The binding site on this target, a cyclic phosphodiesterase-like protein from a marine metagenome, sets a mixed chemical problem. Greasy side chains (Phe56, Phe57, Phe94, Ile97 and Leu101) sit among charged ones, with Asp89 and Glu93 on one side and Lys53, Lys62 and Lys103 on another. The loop from His60 to Lys62 also offers backbone groups for hydrogen bonds. A binder has to cover the greasy patches without leaving the charges and polar groups unanswered.

Everything here, structures and scores alike, is a computed prediction of binding; nothing has been measured.

Target sequence: MSFSAWLIPEEKHSGQLQELINRLSQENNSSEFPPHCSLLTQIQNFSAIPIEKIDFFCSHTKTVKLNILNIMGGDTLYKSLYIQFIRDDSILEFQQIFSNLFKNREPYRFDPHLSLMYKIVSAEKQKRIISEISLPDHINFDCISIVNTGEIIEGWEIVHNQKLSE

The binder is a small protein of four helices. Helix 1 faces Phe56 and Phe57, helix 3 lies along Asp89, Glu93 and Ile97, and the loops and remaining helices fill in around them. Each mutant below is compared with the parent sequence, meaning the best-scoring design so far.

Starting sequence of the binder: KKLSPEEREKYLKEILKAFSLDDPEYLDNDDFFTARFIENFGRRLSGEYGEAFLEAFREFQGNPEEFRKYLKELL

Computed backbone of the complex, before any changes:
Amino acid sequence: MSFSAWLIPEEKHSGQLQELINRLSQENNSSEFPPHCSLLTQIQNFSAIPIEKIDFFCSHTKTVKLNILNIMGGDTLYKSLYIQFIRDDSILEFQQIFSNLFKNREPYRFDPHLSLMYKIVSAEKQKRIISEISLPDHINFDCISIVNTGEIIEGWEIVHNQKLSE
Amino acid sequence: KKLSPEEREKYLKEILKAFSLDDPEYLDNDDFFTARFIENFGRRLSGEYGEAFLEAFREFQGNPEEFRKYLKELL
């Protein structure tokens, strides 16, 4: 079992992002997935997830604005084509505080990004795809979700949602 | 800016609990609990919680060690 904690885009962003993810996935024969920015991954058991603390965290925390740096290509499956967000201290500290709600977990190297496609393709194809995408300056996130992220992407299931405040 | 001392302490205790900042590894970590962290964190808090947290910090003239010591006494 492998659980993740995700920041979820506001509705006004998520529709357009989902359409983009679906188009790229269909064009490249890869699995579709919900738009998200991972805060934590590889949480082994649901019993290790502090649901009450997460809900309390969300009720006292504003919605999150992440400024887009650019779209990047990578060489790993789950980070192969993605929106890179600017790594300012505020978002890094946000993630650190959130992660401290969890006890005895493996270290996670947080790099704020939102994947657009789970398919490793050539650098030339990455550049072509990137040149065709238009994005706003930022994405607002208003929810934290706990997700069962198993090996089969189509079986990924949100098991808990909590809205951030305001 | 018009919080009574009692209201402010109530909000501060709730913040410490909500974000697990009552953990000694946090409050005793000088490299983590800096003035920059305190200001960034306070700005992310919703509504009057943010105002209470930042007003309290300013009362200690932005000194993170004195503010951290005060927070530990609230616990």

The first mutant carries two mutations, asparagine in place of Ser20 and arginine in place of Asn40, and it scores above the starting design. Ser20, in the loop after helix 1, hardly reaches the target. Asn20 hydrogen-bonds to the target's Lys53 and to the backbone of Asn100, and its own backbone also bonds to Asn100. On helix 3, Asn40 has a hydrogen bond to the target's Glu93, which Arg40 replaces with a salt bridge while also resting against Ser90. Opposite charges probably help there, but the two mutations are not separated. Both carry forward into the parent sequence.

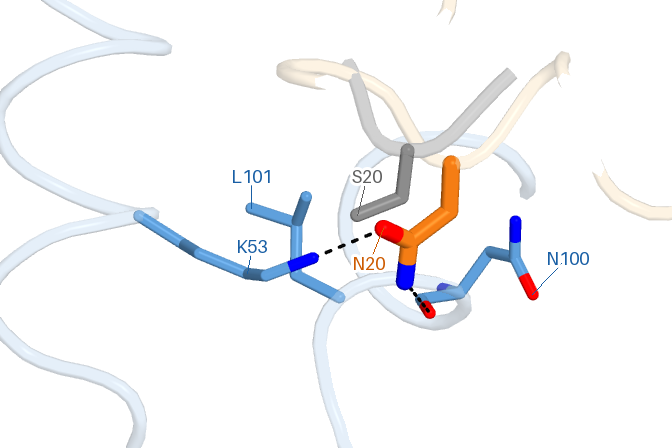
Asparagine in place of binder Ser20, with the old side chain in gray, the new one in orange and target residues Lys53, Asn100 and Leu101 in blue. Here and below, any dashes link polar atoms that lie close in one sampled model; the text goes by what most predictions agree on, which may be fewer bonds.

Next come tryptophan in place of Glu14 and leucine in place of Phe41, a pair that scores far below the parent sequence. Glu14, on helix 1, only grazes the target's Phe56, while Phe41, on helix 3, lies against Ile97. The prediction does not settle on a reliable placement for this mutant, so there are no new contacts to read. Nothing shows which mutation does the damage, and the parent sequence stays as it is.

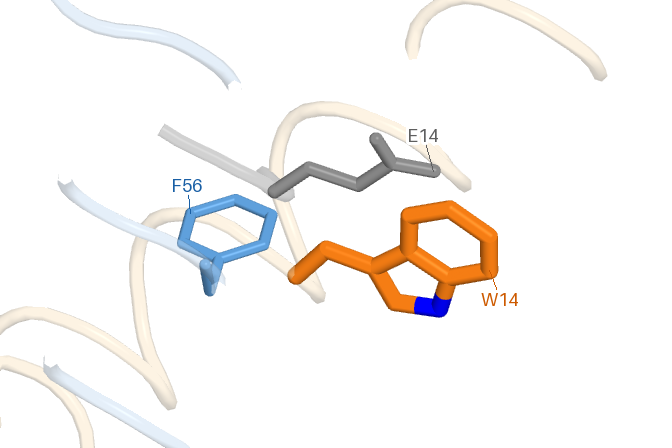
Tryptophan in place of binder Glu14, shown with target residue Phe56.

Another double mutant has isoleucine in place of Tyr26 and glutamine in place of Phe37. It scores below the parent sequence. Tyr26, on helix 2, both touches and hydrogen-bonds to the target's Asn100; Ile26 keeps only the touch. Phe37, on helix 3, covers Glu93 and Ile97, whereas Gln37 reaches only Glu93. Some neighboring contacts also go, including the bond from the backbone of Asn20 to Asn100. One possible reason is that glutamine offers neither an aromatic ring for Ile97 nor a charge for Glu93, though Ile26 may share the blame. Neither mutation is kept.

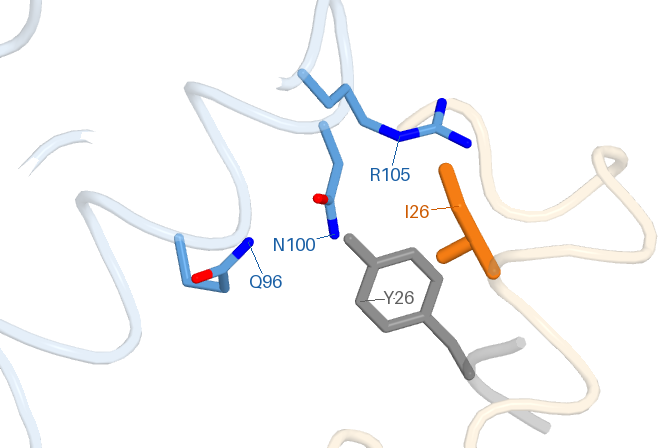
Isoleucine in place of binder Tyr26, shown with target residues Gln96, Asn100 and Arg105.

With arginine in place of Phe37 as its only mutation, the next mutant scores above the parent sequence. Arg37 gives up the contact with the target's Ile97 but forms a salt bridge with Glu93 and a hydrogen bond to Gln96. Nearby, Asn20 gains a bond to the backbone of Leu101, while Ser46 and Tyr49 each lose a hydrogen bond. The likely reason is charge: a positive side chain answers the acidic Glu93 in a way phenylalanine cannot. Arg37 joins the parent sequence.

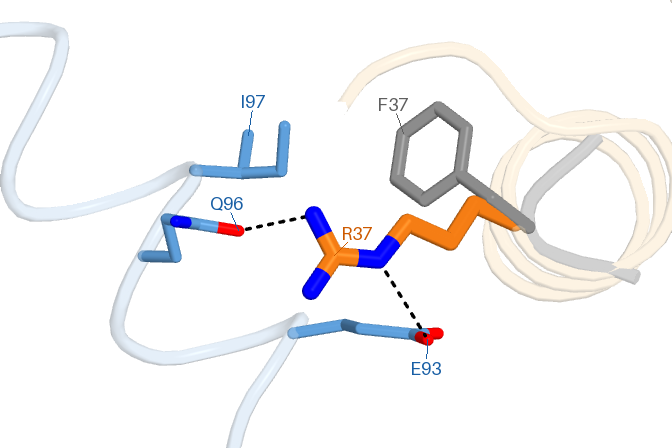
Arginine in place of binder Phe37, shown with target residues Glu93, Gln96 and Ile97.

Histidine in place of Ile15 gives a mutant that scores far below the parent sequence. Ile15 is on helix 1 and has no steady contact with the target, so no lost contact accounts for the drop. The mutant also has no trustworthy predicted placement. The contacts leave this result unexplained, and Ile15 stays.

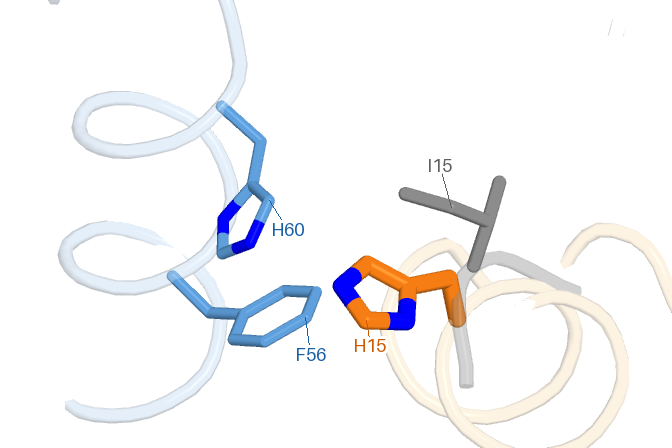
Histidine in place of binder Ile15, shown with target residues Phe56 and His60.

One mutant puts phenylalanine in place of Arg37 and histidine in place of Phe41, both on helix 3; it scores below the parent sequence. Phe37 recovers the contact with the target's Ile97 but loses the salt bridge with Glu93 and the bond to Gln96. His41 scarcely meets Ile97, which Phe41 covers well. On helix 1, the backbones of Lys17 and Ala18 let go of Lys53. Losing the positive charge beside Glu93 probably matters, as the earlier arginine mutation suggests, but His41 may contribute too. The parent sequence keeps Arg37 and Phe41.

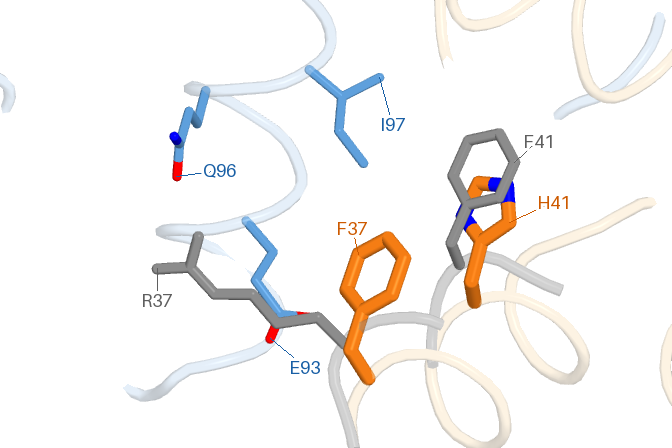
Phenylalanine in place of binder Arg37 and histidine in place of binder Phe41, shown with target residues Glu93, Gln96 and Ile97.

Glutamate in place of Ala18 scores above the parent sequence. Ala18 is on helix 1, where it touches the target's Phe56 and its backbone bonds to Lys53. Glu18 still lies against Phe56, but the backbone bond is gone, and no salt bridge with Lys53 appears in its place. The contacts therefore show a loss rather than a gain, and do not explain the better score. Glu18 is carried forward.

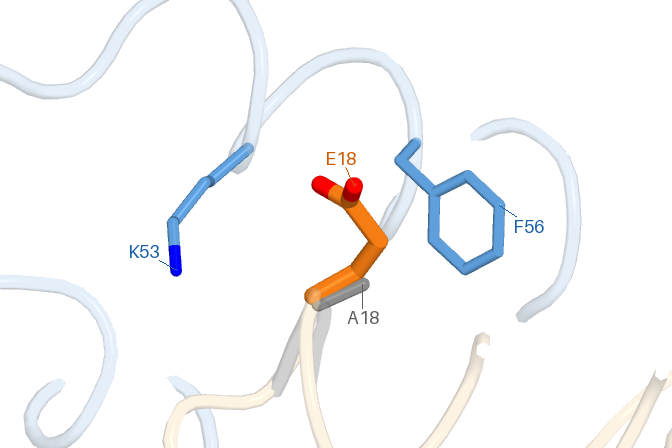
Glutamate in place of binder Ala18, shown with target residues Lys53 and Phe56.

Leucine in place of Phe32 leaves the score level with the parent sequence. Phe32 sits in the loop before helix 3 and covers the target's Gln96 and Ile97. Leu32 makes only a marginal contact with Gln96, and Arg44 loses its hydrogen bond to Ser90. Since the score holds, the aromatic ring at this position probably adds little to the predicted binding. Phe32 remains.

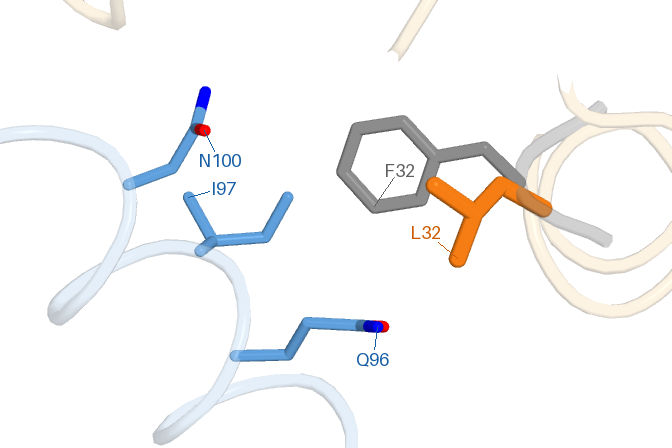
Leucine in place of binder Phe32, shown with target residues Gln96, Ile97 and Asn100.

A further pair, glutamine in place of Glu18 and glutamine in place of Ser46, scores far below the parent sequence. Gln18 touches the target's Phe56 just as Glu18 does. Ser46, in the loop between helices 3 and 4, shares a backbone-to-backbone hydrogen bond with His60, and its side chain bonds to Ser165. Gln46 keeps the backbone bond, spreads over His60, Lys62 and Ser165, and bonds to the backbone of Glu166. More contact comes with a much lower score, perhaps because the longer side chain is too large for this spot. The pair leaves that open, and the parent sequence is unchanged.

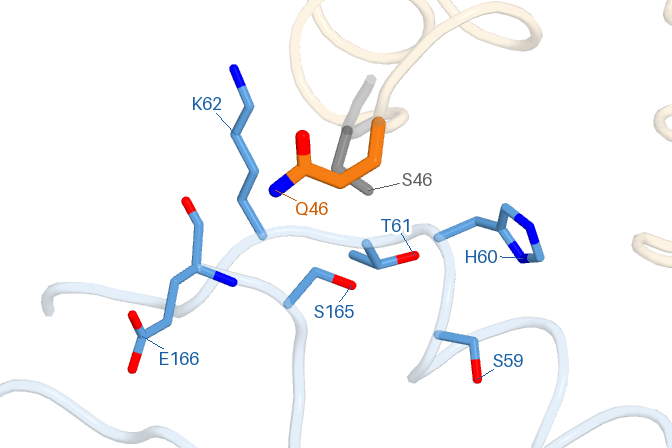
Glutamine in place of binder Ser46, shown with target residues Ser59, His60, Thr61, Lys62, Ser165 and Glu166.

Leucine in place of Ser46, tested alone, also scores far below the parent sequence. The small, polar Ser46 bonds to the target's His60 and Ser165, but the mutant has no dependable predicted placement, so the fate of those bonds is unknown. A bulkier, greasy side chain probably does not suit this position close to the target's loop. Here the drop belongs to position 46 alone, and serine stays.

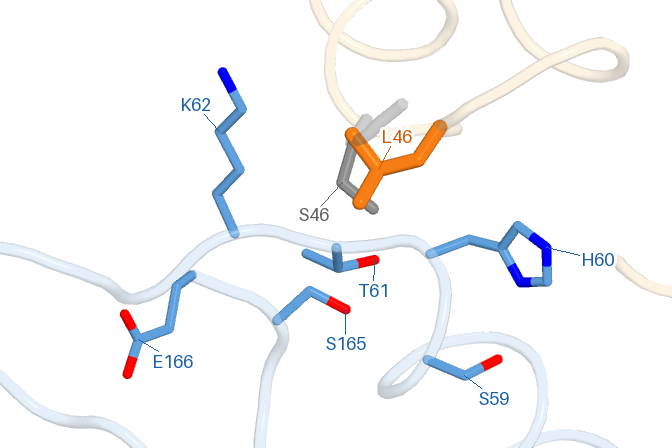
Leucine in place of binder Ser46, shown with target residues Ser59, His60, Thr61, Lys62, Ser165 and Glu166.

Asparagine in place of Arg37 scores below the parent sequence. Arg37 holds the target's Glu93 through a salt bridge; Asn37 only skims it. Elsewhere on helix 3, Arg44 picks up a salt bridge with Glu93, while Arg40 loses the one it has with Asp89. Asparagine is shorter and uncharged, which probably explains why it is a poor substitute here. Arg37 is retained.

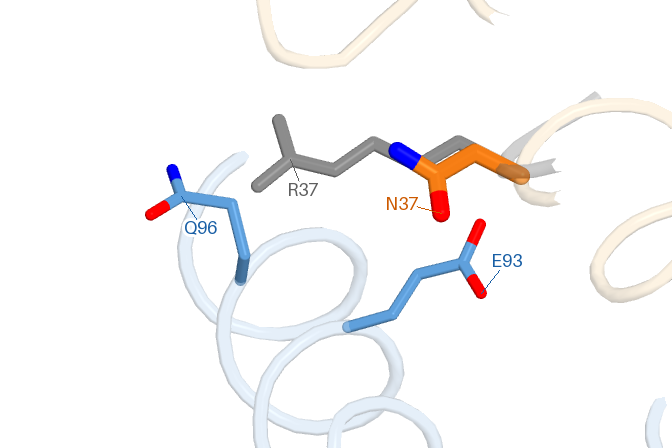
Asparagine in place of binder Arg37, shown with target residues Glu93 and Gln96.

Tryptophan in place of Glu18 scores level with the parent sequence. Glu18 touches only Phe56 on the target, while Trp18 covers Glu52, Lys53 and Phe56. The wider contact brings no predicted benefit, and the contacts do not say why. The parent sequence keeps Glu18.

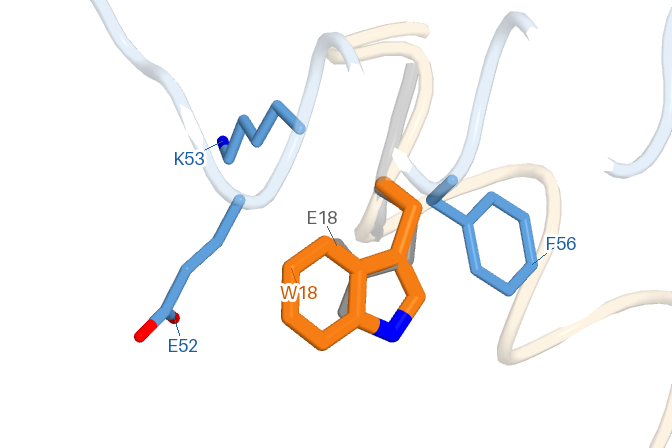
Tryptophan in place of binder Glu18, shown with target residues Glu52, Lys53 and Phe56.

Arginine in place of Lys17, on helix 1, also scores level with the parent sequence. The one contact at this position is a hydrogen bond from the binder's backbone to the target's Lys53, and it is present before and after. That fits the result, since the mutation alters the side chain but keeps its positive charge. Lys17 stays.

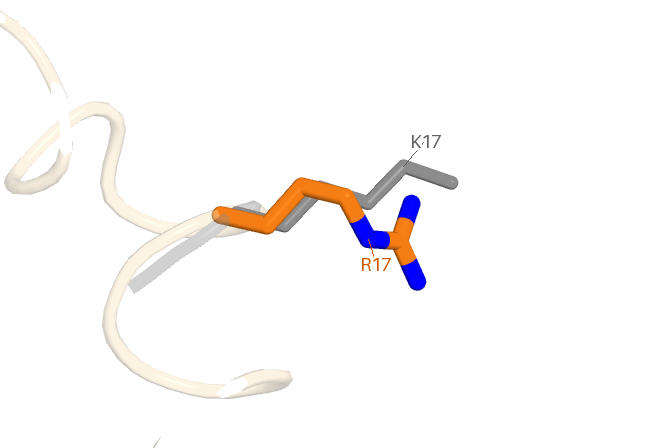
Arginine in place of binder Lys17, with no target residue close enough to be drawn.

Phenylalanine in place of Tyr26 and methionine in place of Arg44 come together in a mutant that scores above the parent sequence. Tyr26 touches the target's Asn100, and Phe26 has no steady contact at all. Arg44, near the end of helix 3, lies against Thr61 and Phe94 and hydrogen-bonds to Ser90. Met44 gives up the Ser90 bonds, keeps Thr61, Phe94 and the backbone-to-backbone bond with Lys62, and adds Ile97. A greasy side chain plausibly suits Phe94 and Ile97, but the gain cannot be assigned to either mutation. Both enter the parent sequence.

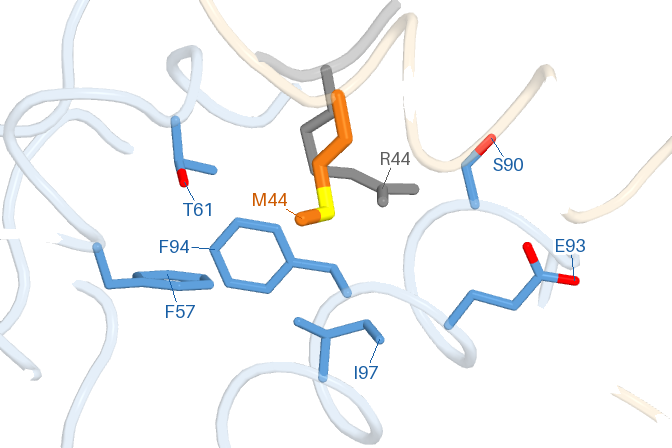
Methionine in place of binder Arg44, shown with target residues Phe57, Thr61, Ser90, Glu93, Phe94 and Ile97.

Valine in place of Tyr49 scores level with the parent sequence. Tyr49, on helix 4, covers the target's Phe56 and His60, while the smaller Val49 meets only His60. Glu14 and Ile15 on helix 1 now touch Phe56, and Ile15 reaches His60 as well. These new contacts may make up for the lost ring. Tyr49 remains in the parent sequence.

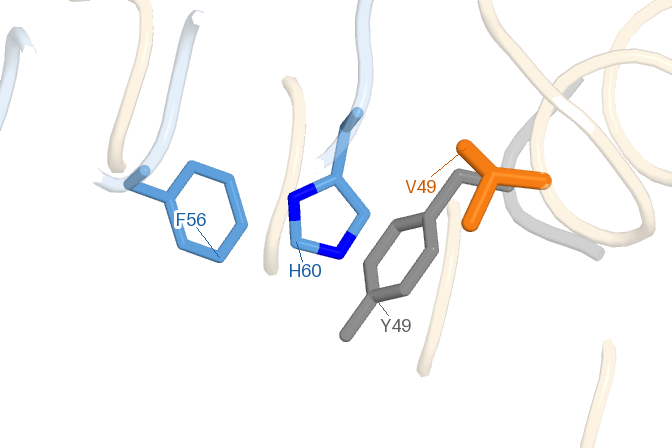
Valine in place of binder Tyr49, shown with target residues Phe56 and His60.

The mutant with aspartate in place of Asn20 and isoleucine in place of Phe41 scores far below the parent sequence. Asp20 forms salt bridges with the target's Lys53 and Lys103, but the hydrogen bonds Asn20 makes with Asn100 and the backbone of Leu101 disappear. Ile41 still lies against Ile97 and also touches Glu93. The backbone of Phe19 loses its bond to Asn100 too. The new charge pairing may not repay the lost hydrogen bonds, though Ile41 could also be at fault. Neither mutation is adopted.

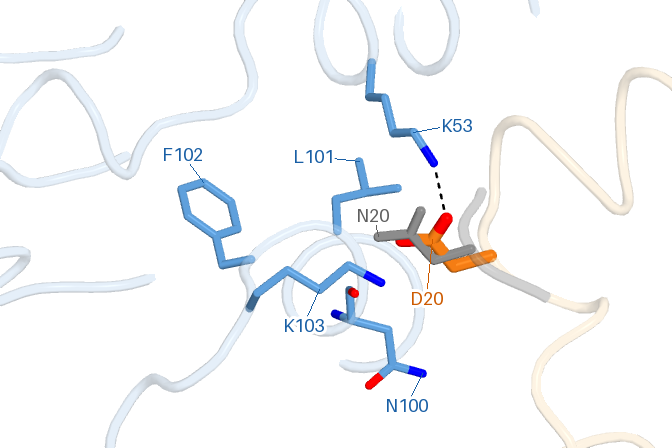
Aspartate in place of binder Asn20, shown with target residues Lys53, Asn100, Leu101, Phe102 and Lys103.

Histidine in place of Phe19 scores far below the parent sequence. Phe19, at the end of helix 1, sits against Phe56, Phe57 and Ile97 on the target, and its backbone bonds to Asn100. With His19 the prediction finds no reliable placement. The more polar ring is probably a poor match for such greasy surroundings. Phe19 stays.

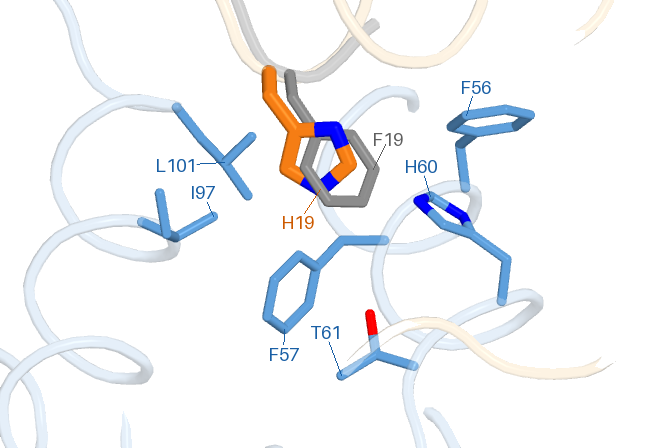
Histidine in place of binder Phe19, shown with target residues Phe56, Phe57, His60, Thr61, Ile97 and Leu101.

Serine in place of Glu14 scores level with the parent sequence. Both side chains make only a marginal contact with the target's Phe56, so little changes at the interface, in keeping with the unchanged score. Glu14 is kept.

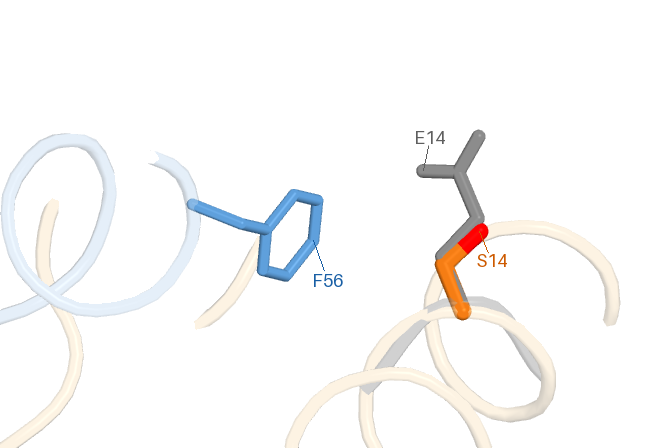
Serine in place of binder Glu14, shown with target residue Phe56.

The best design overall is therefore the parent sequence formed when Phe26 and Met44 came in. It differs from the starting design by Glu18, Asn20, Phe26, Arg37, Arg40 and Met44, and it scores far above it.

Final sequence of the binder: KKLSPEEREKYLKEILKEFNLDDPEFLDNDDFFTARRIERFGRMLSGEYGEAFLEAFREFQGNPEEFRKYLKELL

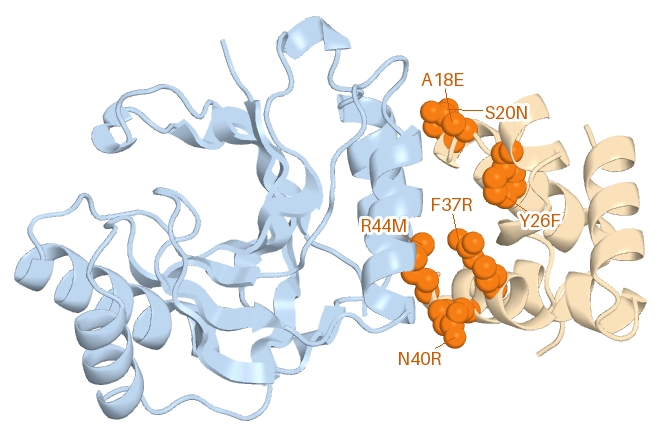
The whole final complex, with the target in pale blue, the binder in pale orange and the side chains that differ from the starting design as orange spheres.

Taken together, the predictions favor a binder that meets this target with a greasy center and a positively charged flank. Position 19 wants a phenylalanine against Phe56, Phe57 and Ile97; histidine there is costly. Position 41 also seems to want phenylalanine, facing Ile97, although its leucine, histidine and isoleucine versions were all tried alongside other mutations. Methionine at position 44 fits the greasy surface of Phe94 and Ile97, with its credit shared with Phe26.

The clearest charge lesson is at position 37, where arginine facing Glu93 outscores phenylalanine in a direct comparison, and asparagine falls short. Arginine at position 40, near Asp89 and Glu93, points the same way but arrived together with Asn20. At position 20, the predictions favor a neutral side chain that can hydrogen-bond around Asn100 and Leu101; aspartate looks unfavorable, with some doubt because it was paired with Ile41.

Position 46 calls for something small and polar beside the His60 loop, and larger side chains are best avoided there. Ile15 also deserves to be left alone, even though it has no steady target contact in the parent sequence. Position 18 gains from glutamate over alanine and accepts tryptophan equally well, for reasons the contacts do not reveal. Positions 14, 17, 32 and 49 tolerate the single changes tried, so they carry less of the predicted binding and leave more room for other design needs. Throughout, extra contact alone is a weak guide: what matters more is whether the side chain's size, charge and polarity suit its neighbors.